Interviewer: This site on ribose-5-phosphate isomerase A sets a small nonpolar patch and an exposed stretch of strand among charged side chains. How does a binder cover the greasy part while satisfying the polar groups around it? We begin with a minibinder of 69 residues.

The target sequence is: MTQDEMKKAAGWAALKYVEKGSIVGVGTGSTVNHFIDALGTMSEEIKGAVSSSVASTEKLEALGIKIFDCNEVASLDIYVDGADEINADREMIKGGGAALTREKIVAAIADKFICIVDGTKAVDVLGTFPLPVEVIPMARSYVARQLVKLGGDPCYREGVITDNGNVILDVYGMKITNPKQLEDQINAIPGVVTVGLFAHRGADVVITGTPEGAKIEE

The starting binder is: DYEELAERHGRMSEEERERFIEETIEREGVEAARIILVIAFLLSGEAGDDKKMLATQRLKLKYIAPQYQ

Computed backbone of the complex, before any changes:
Amino acid sequence: MTQDEMKKAAGWAALKYVEKGSIVGVGTGSTVNHFIDALGTMSEEIKGAVSSSVASTEKLEALGIKIFDCNEVASLDIYVDGADEINADREMIKGGGAALTREKIVAAIADKFICIVDGTKAVDVLGTFPLPVEVIPMARSYVARQLVKLGGDPCYREGVITDNGNVILDVYGMKITNPKQLEDQINAIPGVVTVGLFAHRGADVVITGTPEGAKIEE
Amino acid sequence: DYEELAERHGRMSEEERERFIEETIEREGVEAARIILVIAFLLSGEAGDDKKMLATQRLKLKYIAPQYQ
């Protein structure tokens, strides 16, 4: 089974958590695109979706799924999204696709975070994947210098502007043994919009695409 | 003294800066080059020389980032 086939298995397995008549929180990324395809088979059975990105919105709308403004939705039953890394405590690095801010917002209003990954995303210690940080453009240099002081090796992701109009710093070299503390420390730097650590709010369910199919850990 | 080397690196032309890092890797290793580039990155940012700061981080991406993987 290829990596893409394992992503597909995880994405389609998440359908079991979708309630008829509900509004579904939808993440961003290649694994999520498989979930979106799966959700398309239920398009007339759900009320719609709250999206985490322009890219996901376009794909959902192409399948006839109504997109709700997040400001008009008080809560969601579920949010389905992937991760760049996930540890045993279900804490994650997210933001390789530059959608981390809206992903964190939608995750915050959802009762359950259903994480869909392939097996390559499971790690013992977060930080092999460079940690994304979304930053207000005027603060790019200042935030980068503060991240060096925290022990990271930040690099500006040139050519990328987030859906919110902001920039991304990718922080290399962070061996993240206390993810909640680091999430707080980085969020406290003026100009940071969102750090790509999902530690205070992690996953509630993990669906891992494996060569043997989807493995669900509730 | 890595600070002294980073300051010298910062005074070089763009072409000379890249060659200096390549030579440093050959002679001293990647960790020495990494330290020099992190300091040069900070020095350029503190001086308000944003173009040099961005050029320095491109060198970090080219020579140092692969070593983290």
């Amino acid at each position: 089974m290829t990596q893409d086939e394992m992503k597909k298995a995880a994405g389609w397995a998440a359908l079991k958590y979708v309630e008829k008549g509900s509004i579904v929180g939808v993440g961003t990324g290649s694994t999520v695109n498989h979930f979106i395809d799966a959700l398309g088979t239920m398009s007339e059975e759900i009320k719609g979706a709250v999206s985490s990105s322009v890219a996901s919105t376009e794909k959902l709308e192409a399948l006839g799924i109504k997109i709700f403004d997040c400001n008009e939705v008080a809560s969601l039953d579920i949010y389905v999204d992937g991760a760049d890394e996930i540890n045993a405590d279900r804490e994650m690095i997210k933001g390789g696709g530059a959608a981390l801010t809206r992903e964190k917002i939608v995750a915050a209003i959802a009762d359950k975070f259903i994480c869909i990954v392939d097996g390559t995303k499971a790690v013992d210690v977060l930080g092999t994947f460079p940690l994304p940080v979304e930053v207000i453009p005027m603060a790019r240099s200042y935030v980068a210098r503060q991240l060096v002081k925290l022990g990271g090796d930040p690099c500006y992701r040139e050519g990328v502007i987030t859906d919110n109009g902001n920039v991304i710093l990718d922080v290399y070299g962070m061996k993240i043994t206390n993810p909640k503390q680091l999430e707080d420390q980085i969020n406290a730097i003026p100009g940071v919009v969102t750090v790509g650590l999902f530690a205070h709010r992690g996953a509630d369910v993990v669906i891992t695409g494996t060569p043997e199919g989807a493995k669900i850990e509730e | 003294d890595y600070e002294e080397l980073a300051e010298r690196h910062g005074r070089m032309s763009e072409e000379e800066r890249e060659r200096f890092i390549e030579e440093t890797i050959e002679r001293e290793g990647v960790e020495a080059a990494r330290i020099i580039l992190v300091i040069a990155f900070l020095l350029s940012g503190e001086a308000g020389d944003d173009k040099k700061m961005l050029a320095t981080q491109r060198l970090k991406l080219k020579y140092i980032a692969p070593q983290y993987q």

Designer: It approaches with its third and fourth helices. Helix 3 lies against a target helix bearing Ala144, Arg145 and Val148, while helix 4 crosses the strands bearing Asp153 to Tyr156 and Tyr172. All structures and outcomes here are computed predictions, with no measured affinities behind them.

Interviewer: What does F41L do in the binder's helix 3?

Designer: It is predicted to be damaging. Phe41 rests against the target's Ala144, Val148 and Pro154, whereas leucine only grazes Pro154 and Tyr156. The binder's Met53 and Gln57 also lose contacts, suggesting that the larger ring helps seat the neighbouring helix. The starting design remains the running best.

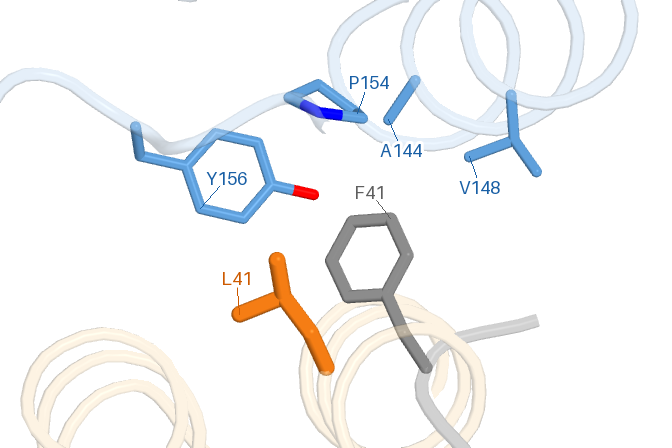
F41L beside target Ala144, Val148, Pro154 and Tyr156, with the old side chain gray, the new one orange and target residues blue. Here and below, any dashes link polar atoms that lie close in one sampled model; the text goes by what most predictions agree on, which may be fewer bonds.

Interviewer: And L42D together with G45A, on the same helix?

Designer: That mutant is predicted to be severely damaging. Binder Leu42 lies against target Arg145 and Val148, and Gly45 skims Ser141 and Arg145. After the change, the binder cannot be placed reliably. A carboxylate beside valine could be costly, or the added methyl could crowd the target helix.

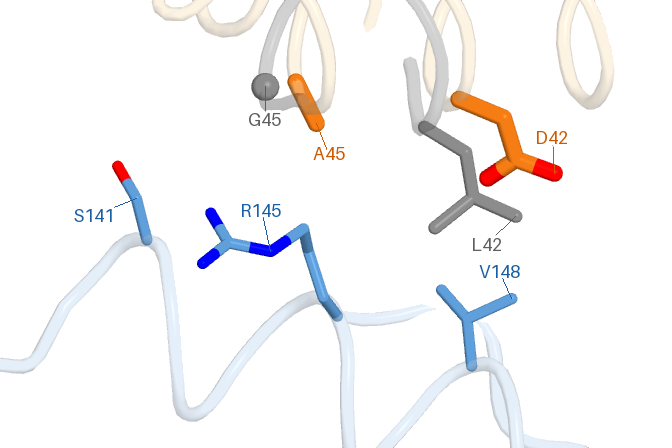
L42D and G45A with target Ser141, Arg145 and Val148.

Interviewer: Suppose F41L is paired with L54I in helix 4.

Designer: The pair is predicted to be damaging. Leu41 hardly reaches target Pro154, and Ile54 trades leucine's packing on target Arg140 and Tyr156 for a glancing touch on Glu158. New contacts elsewhere, including a salt bridge from binder Glu46 to target Arg145, apparently do not compensate.

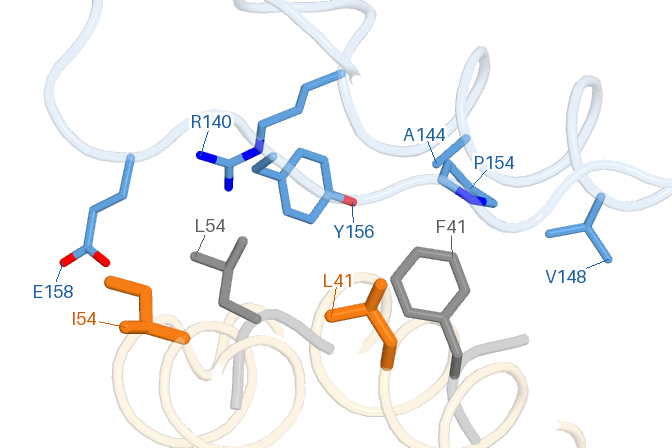
F41L and L54I with target Arg140, Ala144, Val148, Pro154, Tyr156 and Glu158.

Interviewer: What about A55S, also in helix 4?

Designer: This mutation is predicted to be advantageous, and it becomes part of the running best. Neither alanine nor serine keeps a steady contact with the target, so any benefit seems indirect. Binder Val38 now meets target Val148, Leu42 reaches Ala144, and the Gly45 backbone hydrogen-bonds to Ser141, while binder Phe41 and Met53 give up some packing. The contacts do not reveal why serine causes this shift.

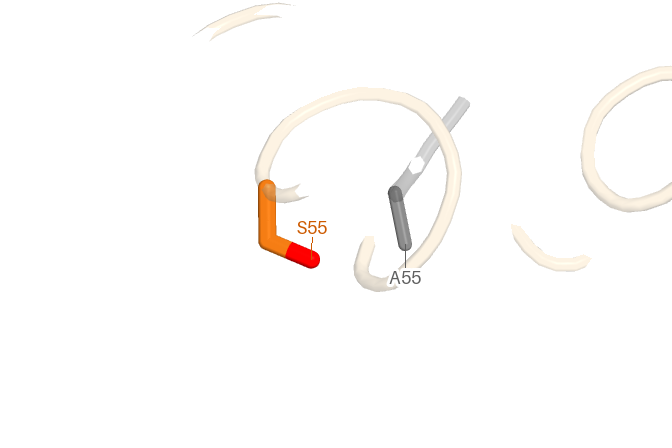
A55S, with no target residue near enough to draw.

Interviewer: With Ser55 in place, how does F41L plus Y68I fare?

Designer: It is predicted to be highly damaging. Tyr68, at the end of binder helix 4, hydrogen-bonds to target Asp153 and lies against Tyr172 and Gly173, while Phe41 touches Pro154. The mutant has no dependable binding arrangement. Isoleucine cannot supply that hydrogen bond, though two aromatic rings vanish together and both losses may matter.

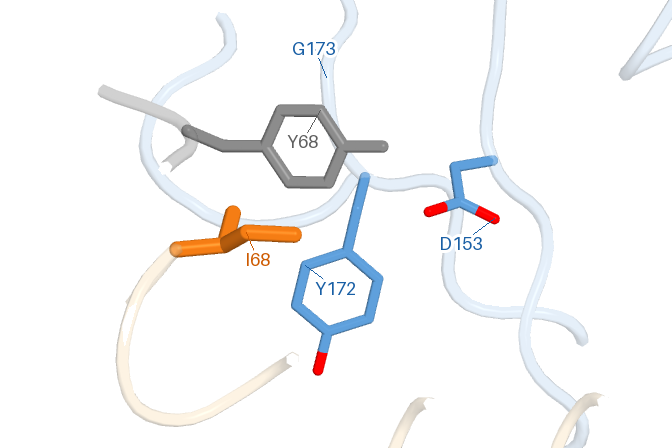
Y68I with target Asp153, Tyr172 and Gly173.

Interviewer: What happens with L42Q and Q57L?

Designer: Together they are predicted to be very damaging. Binder Leu42 covers target Ala144, Arg145 and Val148, while Gln57 lies along Cys155 and Tyr156 and hydrogen-bonds to the Tyr156 backbone. The swap puts an amide on a largely nonpolar patch and takes one away from a backbone partner. Either could explain why no convincing complex emerges.

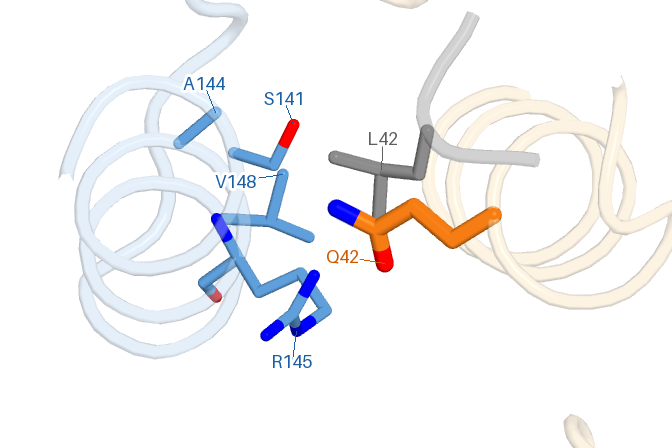
L42Q with target Ser141, Ala144, Arg145 and Val148.

Interviewer: And F41I alone?

Designer: Isoleucine is predicted to be severely damaging. The ring's contact with target Pro154 disappears with nothing steady in its place. Binder Gly45 also loses its hydrogen bond to target Ser141, and Ala65 leaves Tyr172. A short side chain branched near the backbone probably cannot span the gap.

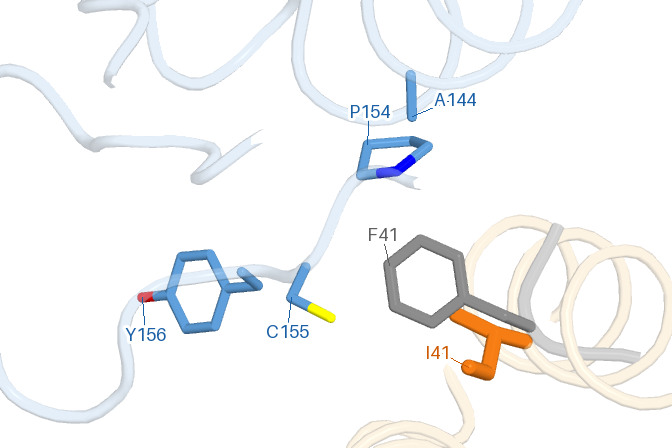
F41I with target Ala144, Pro154, Cys155 and Tyr156.

Interviewer: How about F41Y with K60Y, one on each helix?

Designer: This mutant is predicted to be strongly advantageous, and both tyrosines join Ser55 in the running best. Tyr41 keeps the contact with target Pro154 and adds a hydrogen bond to the Tyr156 backbone. Lys60 offers a salt bridge to target Asp153 and a hydrogen bond to the Pro154 backbone; Tyr60 instead hydrogen-bonds to Asp153 and spreads over Cys155 and Tyr172.

Meanwhile, binder Arg34 takes over the salt bridge to Asp153, as binder Tyr68 leaves that aspartate and Leu61 leaves target Cys155. Tyrosine plausibly suits this mixed surface by offering both a broad ring and a hydroxyl, but this comparison cannot divide the credit.

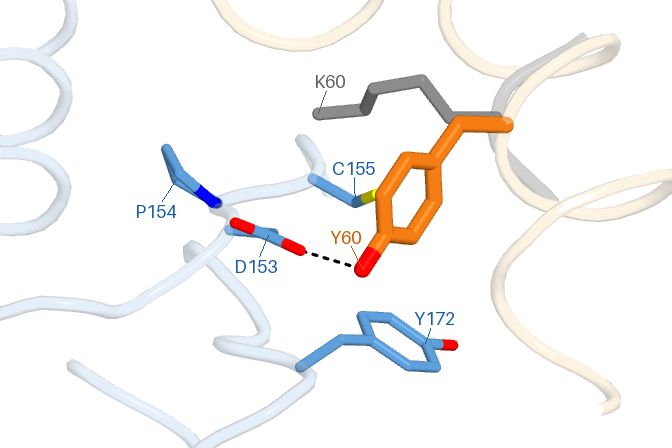
K60Y with target Asp153, Pro154, Cys155 and Tyr172.

Interviewer: What does G45T do to that design?

Designer: Threonine is predicted to be damaging. Binder Gly45 now only brushes target Arg140 and Ser141, and Thr45 just brushes Ser141. The contacts explain little, though there may be limited room for a side chain here.

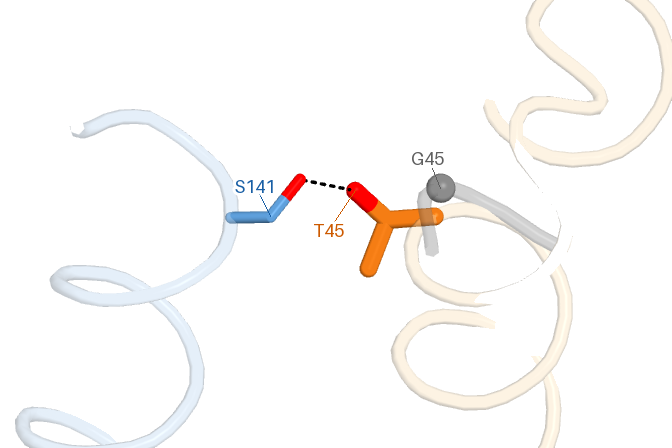
G45T with target Ser141.

Interviewer: And R34K, in helix 3?

Designer: It is predicted to be damaging, although the charge is conserved. Lysine both touches target Asp153 and forms a salt bridge with it, just as arginine does, so the contacts do not account for the difference. Arginine's longer reach and broader charged group may give better geometry.

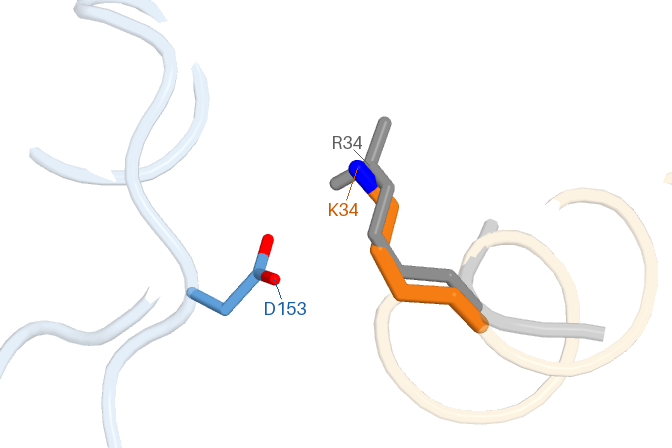
R34K with target Asp153.

Interviewer: What comes of L54S?

Designer: The predicted effect is damaging. In the running best, Leu54 leans on target Glu158. Serine hydrogen-bonds to that glutamate, as binder Gln57 now does too, but Tyr41 loses its packing on target Pro154. Exposed hydrogen bonds compete with water, so they may not repay the lost nonpolar contact.

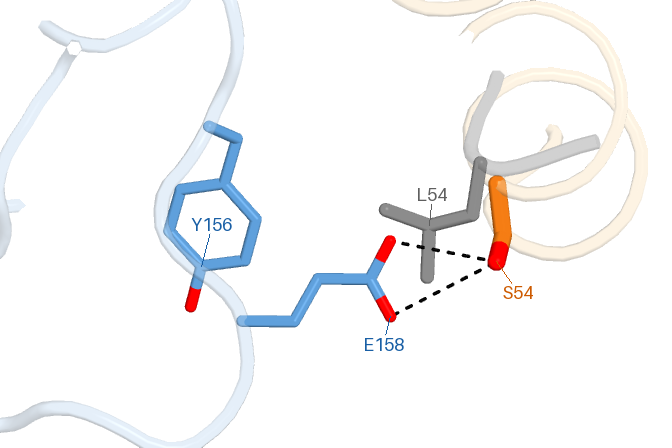
L54S with target Tyr156 and Glu158.

Interviewer: Take R34Q together with Q57L.

Designer: That combination is predicted to be heavily damaging. It removes the charge that pairs with target Asp153 and the amide that bonds to the target's Tyr156 backbone, and the binder's placement becomes uncertain. Both mutants containing Q57L end this way, which casts suspicion on it without isolating it.

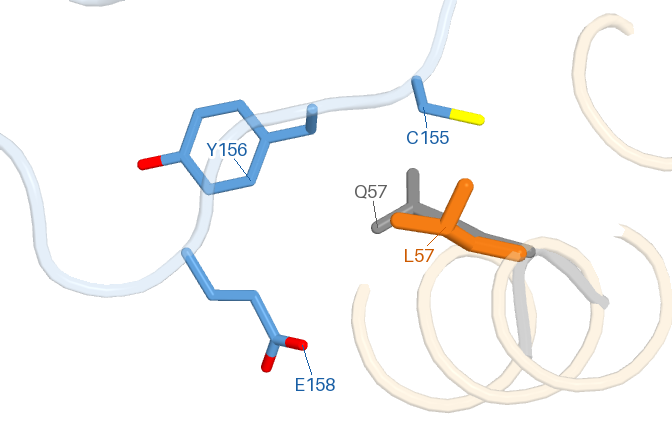
Q57L, with the mutant laid onto the earlier design's pose, beside target Cys155, Tyr156 and Glu158.

Interviewer: What if Y41F accompanies L54S?

Designer: This is predicted to be severely damaging. Phe41 touches target Ala144 instead of Pro154 and cannot hydrogen-bond to Tyr156, while Ser54 keeps no steady contact in place of leucine's on Glu158. Because L54S alone costs less, the comparison suggests that the Tyr41 hydroxyl matters, at least alongside Ser54.

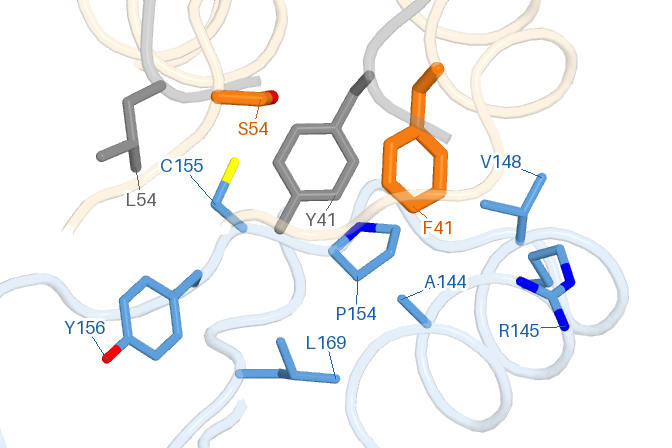
Y41F and L54S with target residues including Ala144, Pro154 and Tyr156.

Interviewer: How does R34L behave by itself?

Designer: Leucine there is predicted to be very damaging. The salt bridge to target Asp153 is gone, and the binder adopts a different pose, with Leu34 against target Thr128 and Phe129. The charge pair may help fix the binder's orientation, though the lysine mutant suggests that charge is only part of arginine's contribution.

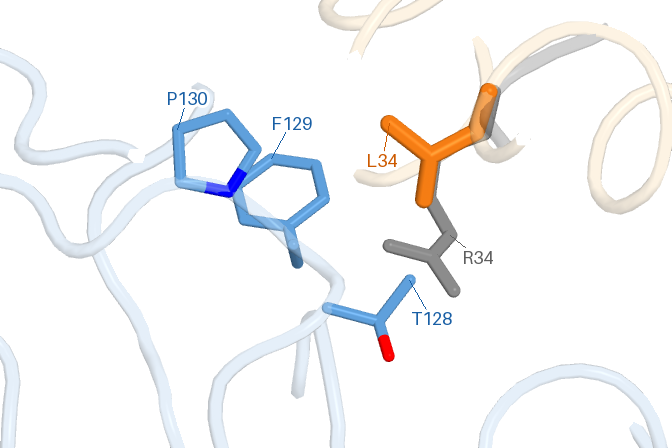
R34L, with the old binder laid onto the new pose, beside target Thr128, Phe129 and Pro130.

Interviewer: And V38R with G45L, both in helix 3?

Designer: They are predicted to be damaging as a pair. Val38 touches target Val148 and Asp153, whereas arginine keeps only Val148. Leu45 makes fuller contact than glycine, on target Ser141 and Arg145, but binder Tyr41 loses its hydrogen bond, Glu46 its salt bridge, and Leu42 its contact with target Ala144. The extra bulk may nudge helix 3 out of position.

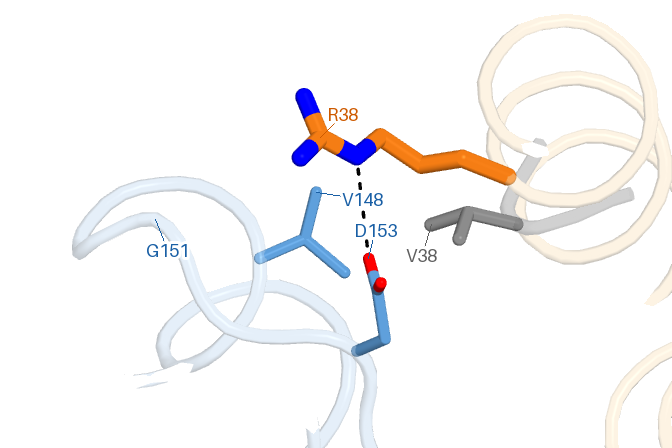
V38R with target Val148, Gly151 and Asp153.

Interviewer: What does A32S change?

Designer: It is predicted to be tolerated, with an essentially neutral effect. Neither side chain at this helix 3 position engages the target consistently, and the running best keeps alanine.

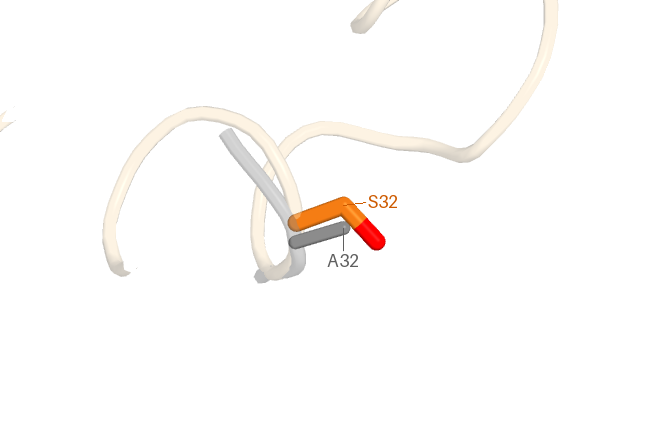
A32S, with no target residue within drawing range.

Interviewer: Which design comes out best overall?

Designer: The one carrying F41Y, A55S and K60Y, a combination predicted to be strongly advantageous over the start, with a confidently modelled interface.

Its sequence is: DYEELAERHGRMSEEERERFIEETIEREGVEAARIILVIAYLLSGEAGDDKKMLSTQRLYLKYIAPQYQ

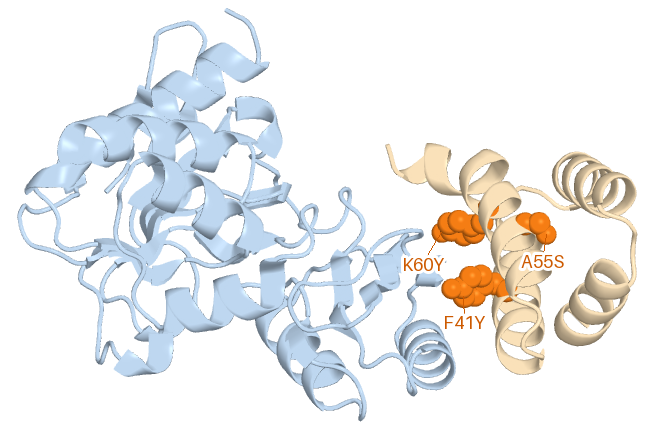
The whole final complex, with the target pale blue, the binder pale orange and the side chains changed by F41Y, A55S and K60Y as orange spheres.

Interviewer: So what does this target want from a binder?

Designer: The predictions favor side chains that pack and hydrogen-bond at once along the target strands. Binder Tyr41 and Gln57 engage the backbone of target Tyr156, while Tyr60 bonds to Asp153 and covers Cys155 and Tyr172, although its separate contribution is untested. Around them, nonpolar binder residues supply the packing: Val38 and Leu42 on the target helix, Leu54 on Glu158, and Leu61, Ala65 and the Tyr68 ring on Tyr172. Complementary charges complete the interface, pairing binder Arg34, Glu46 and Asp50 with target Asp153, Arg145 and Arg140, respectively.

The predictions also favor serine at binder position 55, for unclear reasons, and keeping glycine at 45. They argue against aliphatic replacements at 41, lysine or leucine at 34, and serine at 54. Polar residues at 42, leucine at 57, arginine at 38 and isoleucine at 68 look risky too, though that evidence comes only from paired mutations.